Engineer: The target is a YrhB domain-containing protein from Streptomyces: MISKNEALVAARSFVTASLGDQQYTIVMLPEESYERRLCWVVRFDTQESIDSGDPWKGPLTRVVVVPKDGSDVHYPPSPLPLDRYLDMVERGEWPPARNR

The starting binder is an antibody Fv, with heavy (HC) and light (LC) chains numbered sequentially: VH: QVQLLESGGKLVKPGGSLRLSCAASGFTFSYYWMIWIRQAPGKGLEWISYINLNGDTTIYADSLMGRFTISRDNAKNSLYLQMNSLRTEDTAVYYCARDDLKLESDGSFYKEPIHWGQGTLVTVSS VL: DIVMTQSPLSLPVTPGEPASISCRSSQSLLDIDGNNYLEWYLQKPGQSPQLLIYLAFIRASGVPDRFSGSGSGTDFTLKISRVEAEDAGVYYCMQDLQSSYTFGGGTKVEIK

The two are predicted to dock like this:
Amino acid sequence: MISKNEALVAARSFVTASLGDQQYTIVMLPEESYERRLCWVVRFDTQESIDSGDPWKGPLTRVVVVPKDGSDVHYPPSPLPLDRYLDMVERGEWPPARNR
Amino acid sequence: QVQLLESGGKLVKPGGSLRLSCAASGFTFSYYWMIWIRQAPGKGLEWISYINLNGDTTIYADSLMGRFTISRDNAKNSLYLQMNSLRTEDTAVYYCARDDLKLESDGSFYKEPIHWGQGTLVTVSS
Amino acid sequence: DIVMTQSPLSLPVTPGEPASISCRSSQSLLDIDGNNYLEWYLQKPGQSPQLLIYLAFIRASGVPDRFSGSGSGTDFTLKISRVEAEDAGVYYCMQDLQSSYTFGGGTKVEIK
Repeated sequence: MISKNEALVAARSFVTASLGDQQYTIVMLPEESYERRLCWVVRFDTQESIDSGDPWKGPLTRVVVVPKDGSDVHYPPSPLPLDRYLDMVERGEWPPARNR
Repeated sequence: QVQLLESGGKLVKPGGSLRLSCAASGFTFSYYWMIWIRQAPGKGLEWISYINLNGDTTIYADSLMGRFTISRDNAKNSLYLQMNSLRTEDTAVYYCARDDLKLESDGSFYKEPIHWGQGTLVTVSS
Repeated sequence: DIVMTQSPLSLPVTPGEPASISCRSSQSLLDIDGNNYLEWYLQKPGQSPQLLIYLAFIRASGVPDRFSGSGSGTDFTLKISRVEAEDAGVYYCMQDLQSSYTFGGGTKVEIK
């Protein structure tokens, strides 16, 4: 089981790697991050977006899913609402059946 | 219903100045970023400028070389484009547009389709 | 700025036949959220541009299902499965990954 602090560390590492060459200062938001049954939902922002009030000074996605079982940290699929995605995972319905 | 109505387009001489307005209705204007886009007769679309919610961040296409200024008045639900040192190549239909960036409950932002105005014709000619 | 290159510049089409329009960007439009920030517009004669597709493949409200978008990264395609007379006009791709939005040069679709 992953603690909240361990989830924050893993999320920061994942976001930093995902941003690559982009020069943003990542700010984790522990007070806005929360636990679900199978994962931690970790919210973040960039200092540049916070300081300017401009959401374009950072990635559009500002949330990361950290599974408790140690599986891959990931961004939630888009444009599916986050809670719907997490509900599907918790019910064993993710991924959905293939459409034809 | 969302409406964007541009006005102020007219014939001006090269070197002149002109101010375009865009009146917004049917939505809360101060919640949206606003854009100017233009199209010269028989040519493609060219993005010009955008302005954030409170007007403290503005960005311009390099081709304008500092001749145009975007501004907004949230109390009047109005977007403006001040055009100075006008040139014949500035002849175009000018559109205002609403940039739809939606904040979701998970803290992320989503791009939604922009909403276009009807356009106003600016002609720069001797 | 991200340069958007469309082909072909002109596309004459017989009604009922398919059409395909290509758009290439000078850098990837794929963001860290897994979305490609690419839109397709149709401008009919005498009208403002109207949105067809956003996020590379999502049809805007009211757009017929004969329109579809595909591609990822730097290469994108708009397809019309069966062209109708009202589909005539100039098609534009646009990137909205960066705040300095840029458009392709346009593809004129003409009904023969």

Where does it sit?

Analyst: Mainly on the target's P55 to R62 loop, with CDR-H3 reaching R43, V63 and L82, and CDR-L1 meeting Y75 and S78. Every structure and effect here is computed, not measured. Residues without a chain label are the target's.

Engineer: HC S108 touches T61 and hydrogen-bonds to the R62 backbone; LC Y101 touches W56. What do HC S108→A and LC Y101→L do to binding?

Analyst: Predicted binding becomes much weaker, with no reliable pose. Losing the serine's hydroxyl or the tyrosine's ring could be responsible.

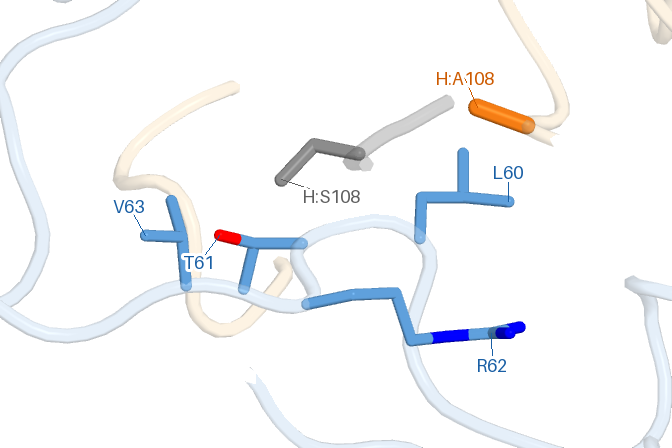
HC S108→A on the parent's pose near target T61 and R62, with the old side chain gray, the new orange and target residues blue. Dashes in these pictures mark polar contacts in a single prediction; the text follows the consensus of the predictions, so the two can differ.

Engineer: HC W33 contacts P55 and W56, HC D99 grazes W56, and HC F109 lies against P55, L60 and R62. What happens with HC W33→L, D99→Q and F109→Y?

Analyst: Binding likely rises sharply, and this becomes the parent sequence. HC L33 and Q99 both pack against W56, while HC Y109 keeps the old contacts, including a backbone hydrogen bond with L60. Less bulk and charge beside W56 may suit its ring, though no replacement is isolated.

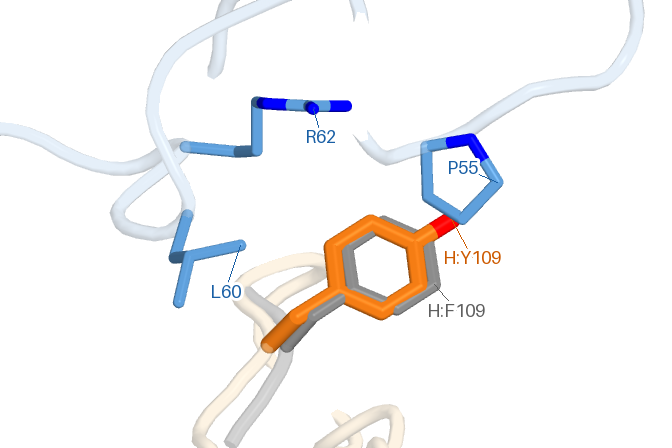
HC F109→Y beside target P55, L60 and R62.

Engineer: HC L53 touches D54, HC Y109 holds that loop, and LC L55 has no steady contact. Do HC L53→I, HC Y109→F and LC L55→F enhance binding?

Analyst: No, the prediction is greatly diminished, without a dependable pose. The starting design docks with HC F109, so that reversion alone is a doubtful explanation.

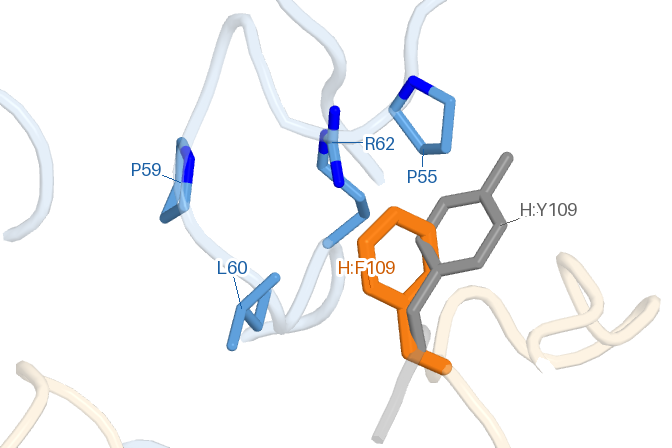
HC Y109→F near target P55, L60 and R62.

Engineer: At positions facing D54, T61 and L60 respectively, what follows from HC L53→M, S108→M and Y109→F?

Analyst: Modelled binding becomes far weaker, and the placement is uncertain. Methionine cannot supply the serine's hydroxyl bond to R62, one possible cause.

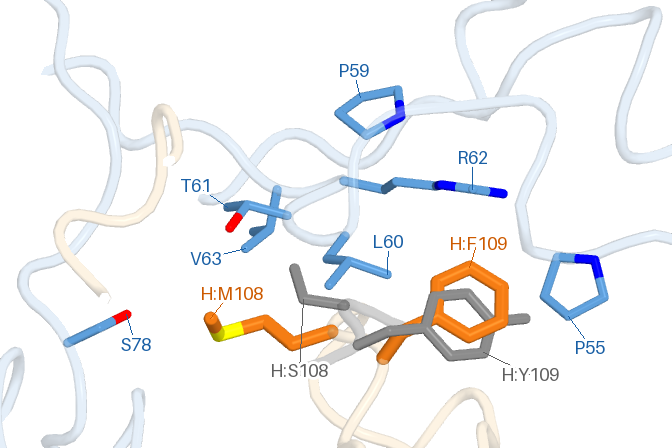
HC Y109→F and S108→M near target L60, T61 and R62.

Engineer: HC Y109 meets the loop and HC Y110 meets P79; LC G34 and Q98 lack steady contacts. What happens with HC Y109→W, HC Y110→R, LC G34→T and LC Q98→N?

Analyst: Predicted binding goes up, and all four enter the parent sequence. HC W109 and R110 keep their predecessors' partners, LC T34 hydrogen-bonds to the S78 backbone, and LC N98 stays clear. The added bond and broader ring may both contribute.

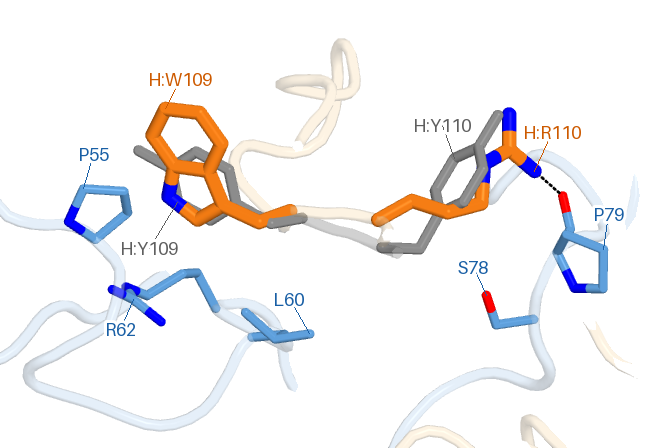
HC Y109→W and Y110→R near target P55, L60, R62 and P79.

Engineer: HC D106 touches V63 and L82, with a backbone hydrogen bond to R43; LC I32 touches Y75. Do HC D106→E and LC I32→W enhance binding?

Analyst: No, it is predicted to diminish. HC E106 preserves those contacts and LC W32 adds F14 and S18, but LC D33 leaves T61 and LC F57 leaves P79. The bulky ring may displace the light chain.

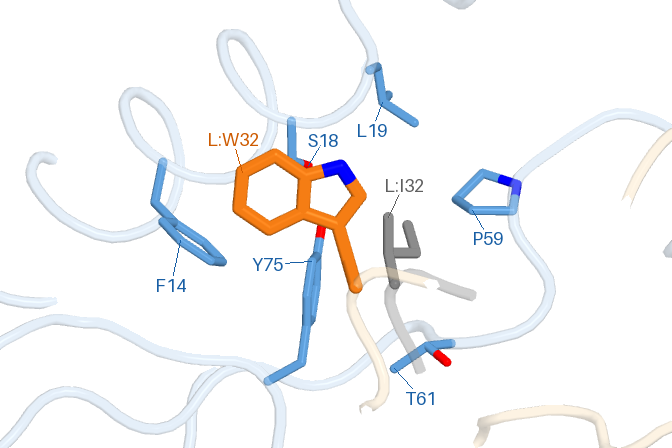
LC I32→W near target F14, S18 and Y75.

Engineer: HC L53 contacts D54, HC L101 contacts P55, W56 and L60, HC S105 brushes R43, and LC I32 meets Y75. What results from HC L53→N, L101→F and S105→L with LC I32→M?

Analyst: Computed binding becomes much weaker. HC N53 bonds to the G53 backbone and the others keep their partners. HC Y50 and LC S99 reach W56, but HC Q99 loses it and LC D33 loses T61. Phenylalanine may disturb the packing around W56.

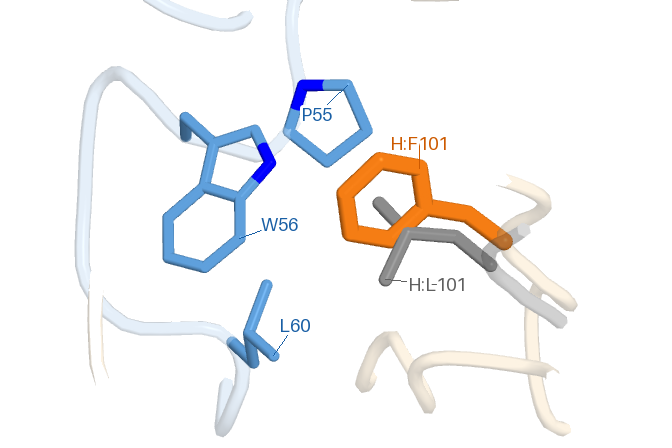
HC L101→F beside target P55, W56 and L60.

Engineer: What happens with HC L101→F, in that same cluster, and HC D106→F, by R43, V63 and L82?

Analyst: Binding likely drops steeply, and no trustworthy pose emerges. Two added rings may overcrowd CDR-H3.

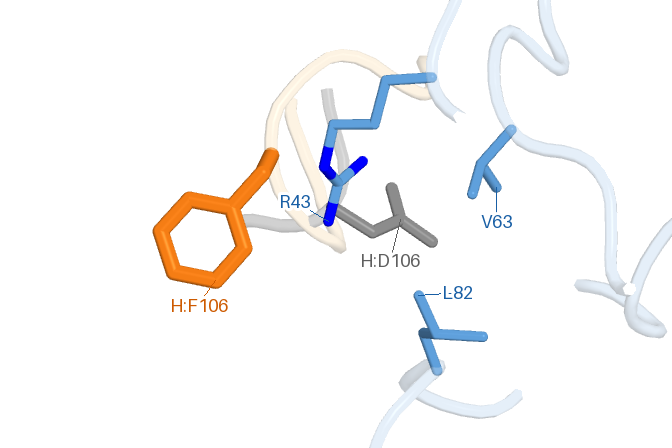
HC D106→F near target R43, V63 and L82.

Engineer: HC R110 rests on P79 and LC T34 bonds to S78. Do HC R110→D and LC T34→S enhance binding?

Analyst: No, modelled binding diminishes. HC D110 only skims S78, and LC S34 loses steady contact. Aspartate may be too short to cover P79, and threonine's methyl may help orient its hydroxyl.

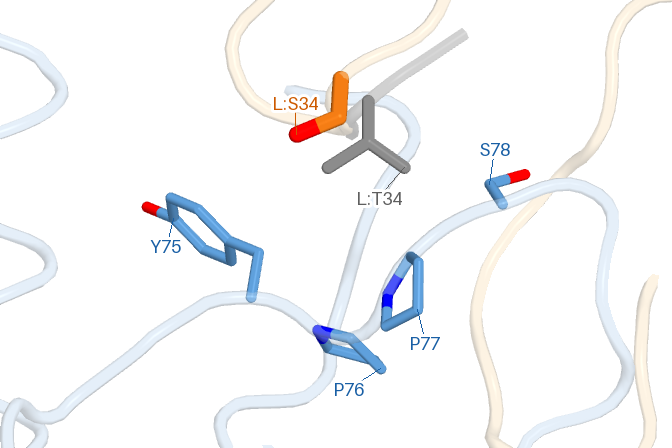
LC T34→S near target P77 and S78.

Engineer: HC L33 touches W56, HC D56 forms a salt bridge with K57, HC S108 bonds to R62, and LC I32 touches Y75. What do HC L33→I, D56→E and S108→Y with LC I32→W do?

Analyst: Predicted binding becomes far weaker, with no settled pose. Tyrosine may not fit the serine's space, although any of the four could contribute.

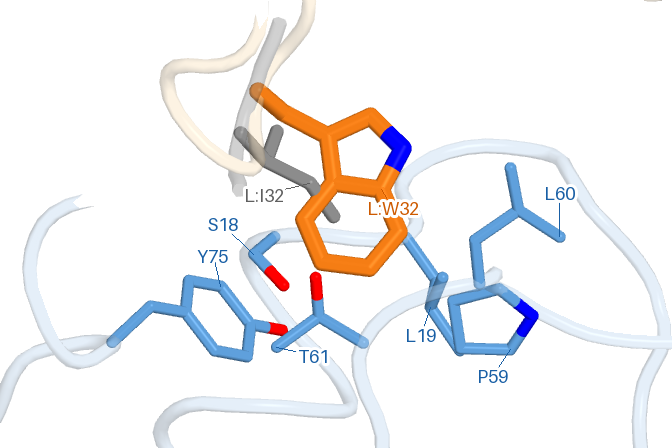
LC I32→W near target S18, T61 and Y75.

Engineer: HC S108 sits against T61, LC Y37 against L60, and LC I58 against P79. What happens with HC S108→W, LC Y37→H and LC I58→V?

Analyst: Binding likely falls sharply, and the pose is unresolved. Plausibly, tryptophan crowds the target loop while the smaller light-chain residues give up packing.

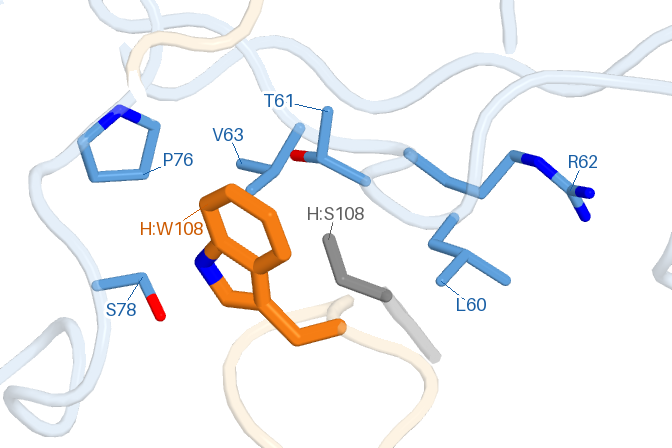
HC S108→W near target T61, R62 and V63.

Engineer: Neither HC F29 nor LC S99 steadily touches the target. Do HC F29→G and LC S99→G enhance binding?

Analyst: Yes, in the prediction, and this is the new parent sequence. Neither glycine makes steady contact. HC Y31 gains P55, HC L53 loses D54, and HC D56 approaches the like-charged D54. The loops may resettle, but these contacts do not clearly explain the gain.

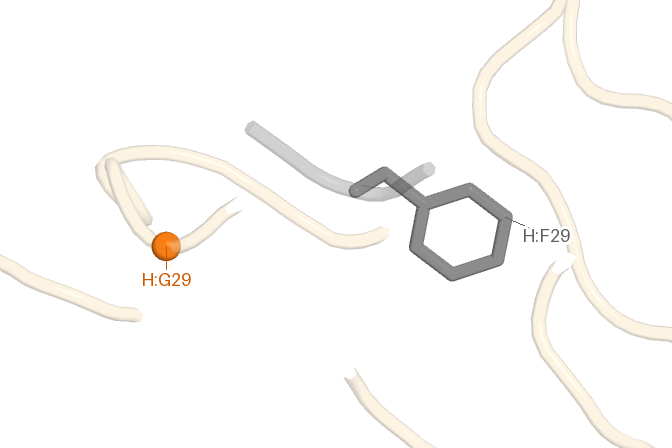
HC F29→G with the earlier binder superposed on the variant's pose and no target residue close enough to draw.

Engineer: HC L101 and W109 share P55 and L60, and HC R110 now just grazes P79. What follows from HC L101→F, W109→F and R110→Y?

Analyst: Computed binding becomes weaker. Both phenylalanines retain the contacts, and HC Y110 brushes S78. The light chain gains contacts with W56 and P59, but HC Q99 loses W56 and HC N52 loses its bond to D54. Again, HC F101 may unsettle its neighbours.

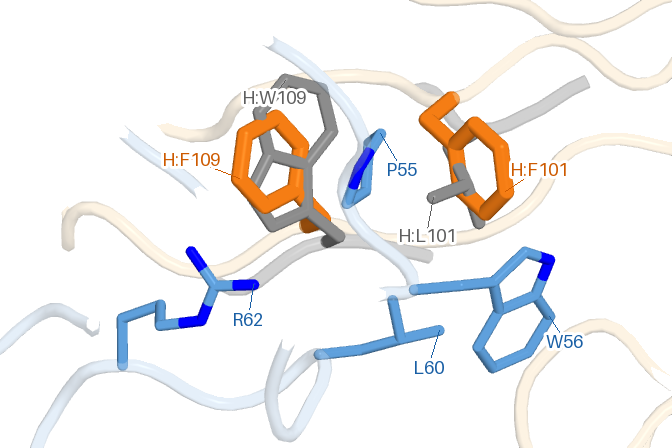
HC W109→F and L101→F beside target P55, W56, L60 and R62.

Engineer: HC N54 bonds to the S52 backbone, and HC S108 to that of R62. What happens with HC N54→S and S108→P?

Analyst: Predicted binding goes far down. Both bonds vanish, although HC P108 still touches T61. HC D106 also leaves V63 and nears the like-charged D83. Proline has no hydrogen-bond donor and may reshape CDR-H3.

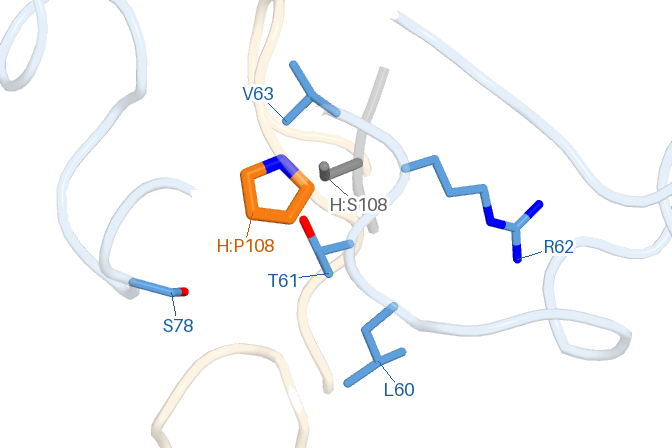
HC S108→P near target T61, R62 and V63.

Engineer: HC Y32 skims W56, and HC L101 nestles among P55, W56 and L60. Do HC Y32→R and L101→R enhance binding?

Analyst: No, it is expected to diminish. HC R32 remains marginal. HC R101 keeps the packing and bonds to the P55 and G58 backbones, but lies near R62, where repulsion may outweigh those bonds.

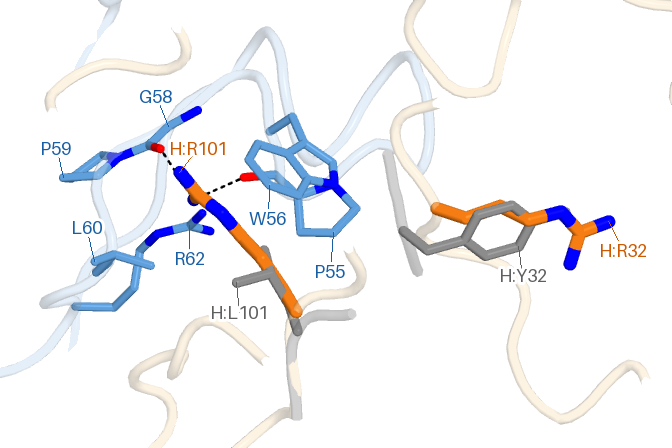
HC L101→R and Y32→R near target P55, W56, G58 and R62.

Engineer: HC N54 bonds to S52, LC D33 grazes T61 and P76 to S78, LC F57 touches R100, and LC Y101 brushes W56. What do HC N54→K with LC D33→E, F57→Y and Y101→F do?

Analyst: Modelled binding becomes weaker. LC E33 gains a hydrogen bond to T61, but HC K54 loses the S52 bond, LC Y57 only skims P79 and R100, LC F101 lets go, and LC Y37 leaves L60. The losses probably outweigh the gain.

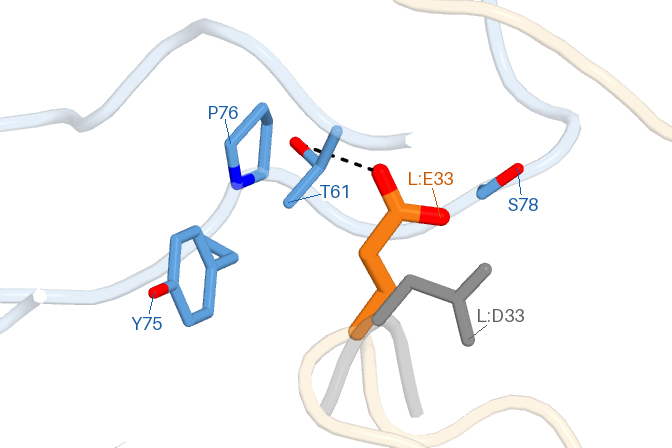
LC D33→E near target T61, P76 and S78.

Engineer: HC Y31 touches P55, HC G107 grazes R43 and R62, and LC L55 touches P79. What happens with HC Y31→F, HC G107→M and LC L55→R?

Analyst: Binding likely goes down. HC F31 keeps P55 and HC M107 packs against R43, while LC R55 barely reaches S78 and P79. Losing nonpolar cover on P79, or glycine's flexibility, may be the cost.

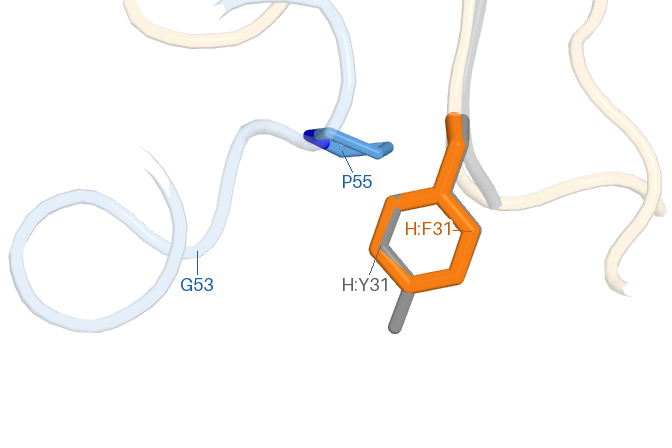
HC Y31→F near target G53 and P55.

Engineer: Which design comes out best overall?

Analyst: The one carrying HC F29→G, W33→L, D99→Q, F109→W and Y110→R with LC G34→T, Q98→N and S99→G. It has a confident pose and is predicted to bind far better than the start: VH: QVQLLESGGKLVKPGGSLRLSCAASGFTGSYYLMIWIRQAPGKGLEWISYINLNGDTTIYADSLMGRFTISRDNAKNSLYLQMNSLRTEDTAVYYCARQDLKLESDGSWRKEPIHWGQGTLVTVSS VL: DIVMTQSPLSLPVTPGEPASISCRSSQSLLDIDTNNYLEWYLQKPGQSPQLLIYLAFIRASGVPDRFSGSGSGTDFTLKISRVEAEDAGVYYCMQDLNGSYTFGGGTKVEIK

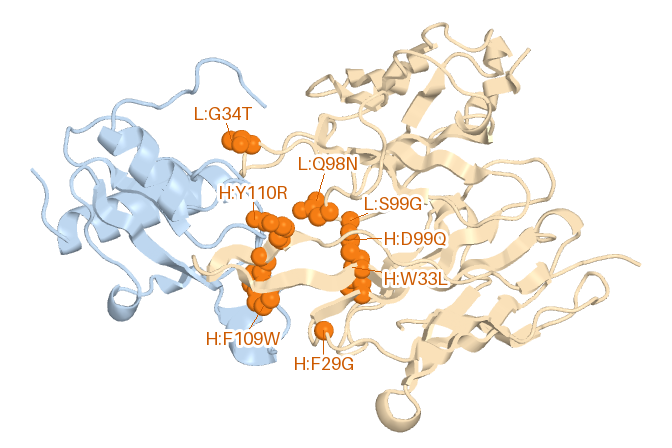
The final complex, with the target pale blue, the binder pale orange and the changed side chains as orange spheres.

Engineer: What does this target want from a binder?

Analyst: The predictions favor nonpolar packing around P55, W56 and L60: leucines at HC 33 and 101, neutral HC Q99, a broad ring at HC 109, and support from HC Y31, HC K111 and LC Y37. Polar anchors surround this core: HC N52 to D54, HC N54 to S52, HC D56 to K57, LC N35 to S78, and the small HC S108 to R62. LC I32 covers T61 and Y75, while LC L55 and I58 cover P79.

They disfavor replacing HC S108, putting phenylalanine or arginine at HC 101, and enlarging LC 32 or HC 106. Every variant changes several residues, so these are inferences, but extra contacts repeatedly fail to improve the prediction when established ones are lost.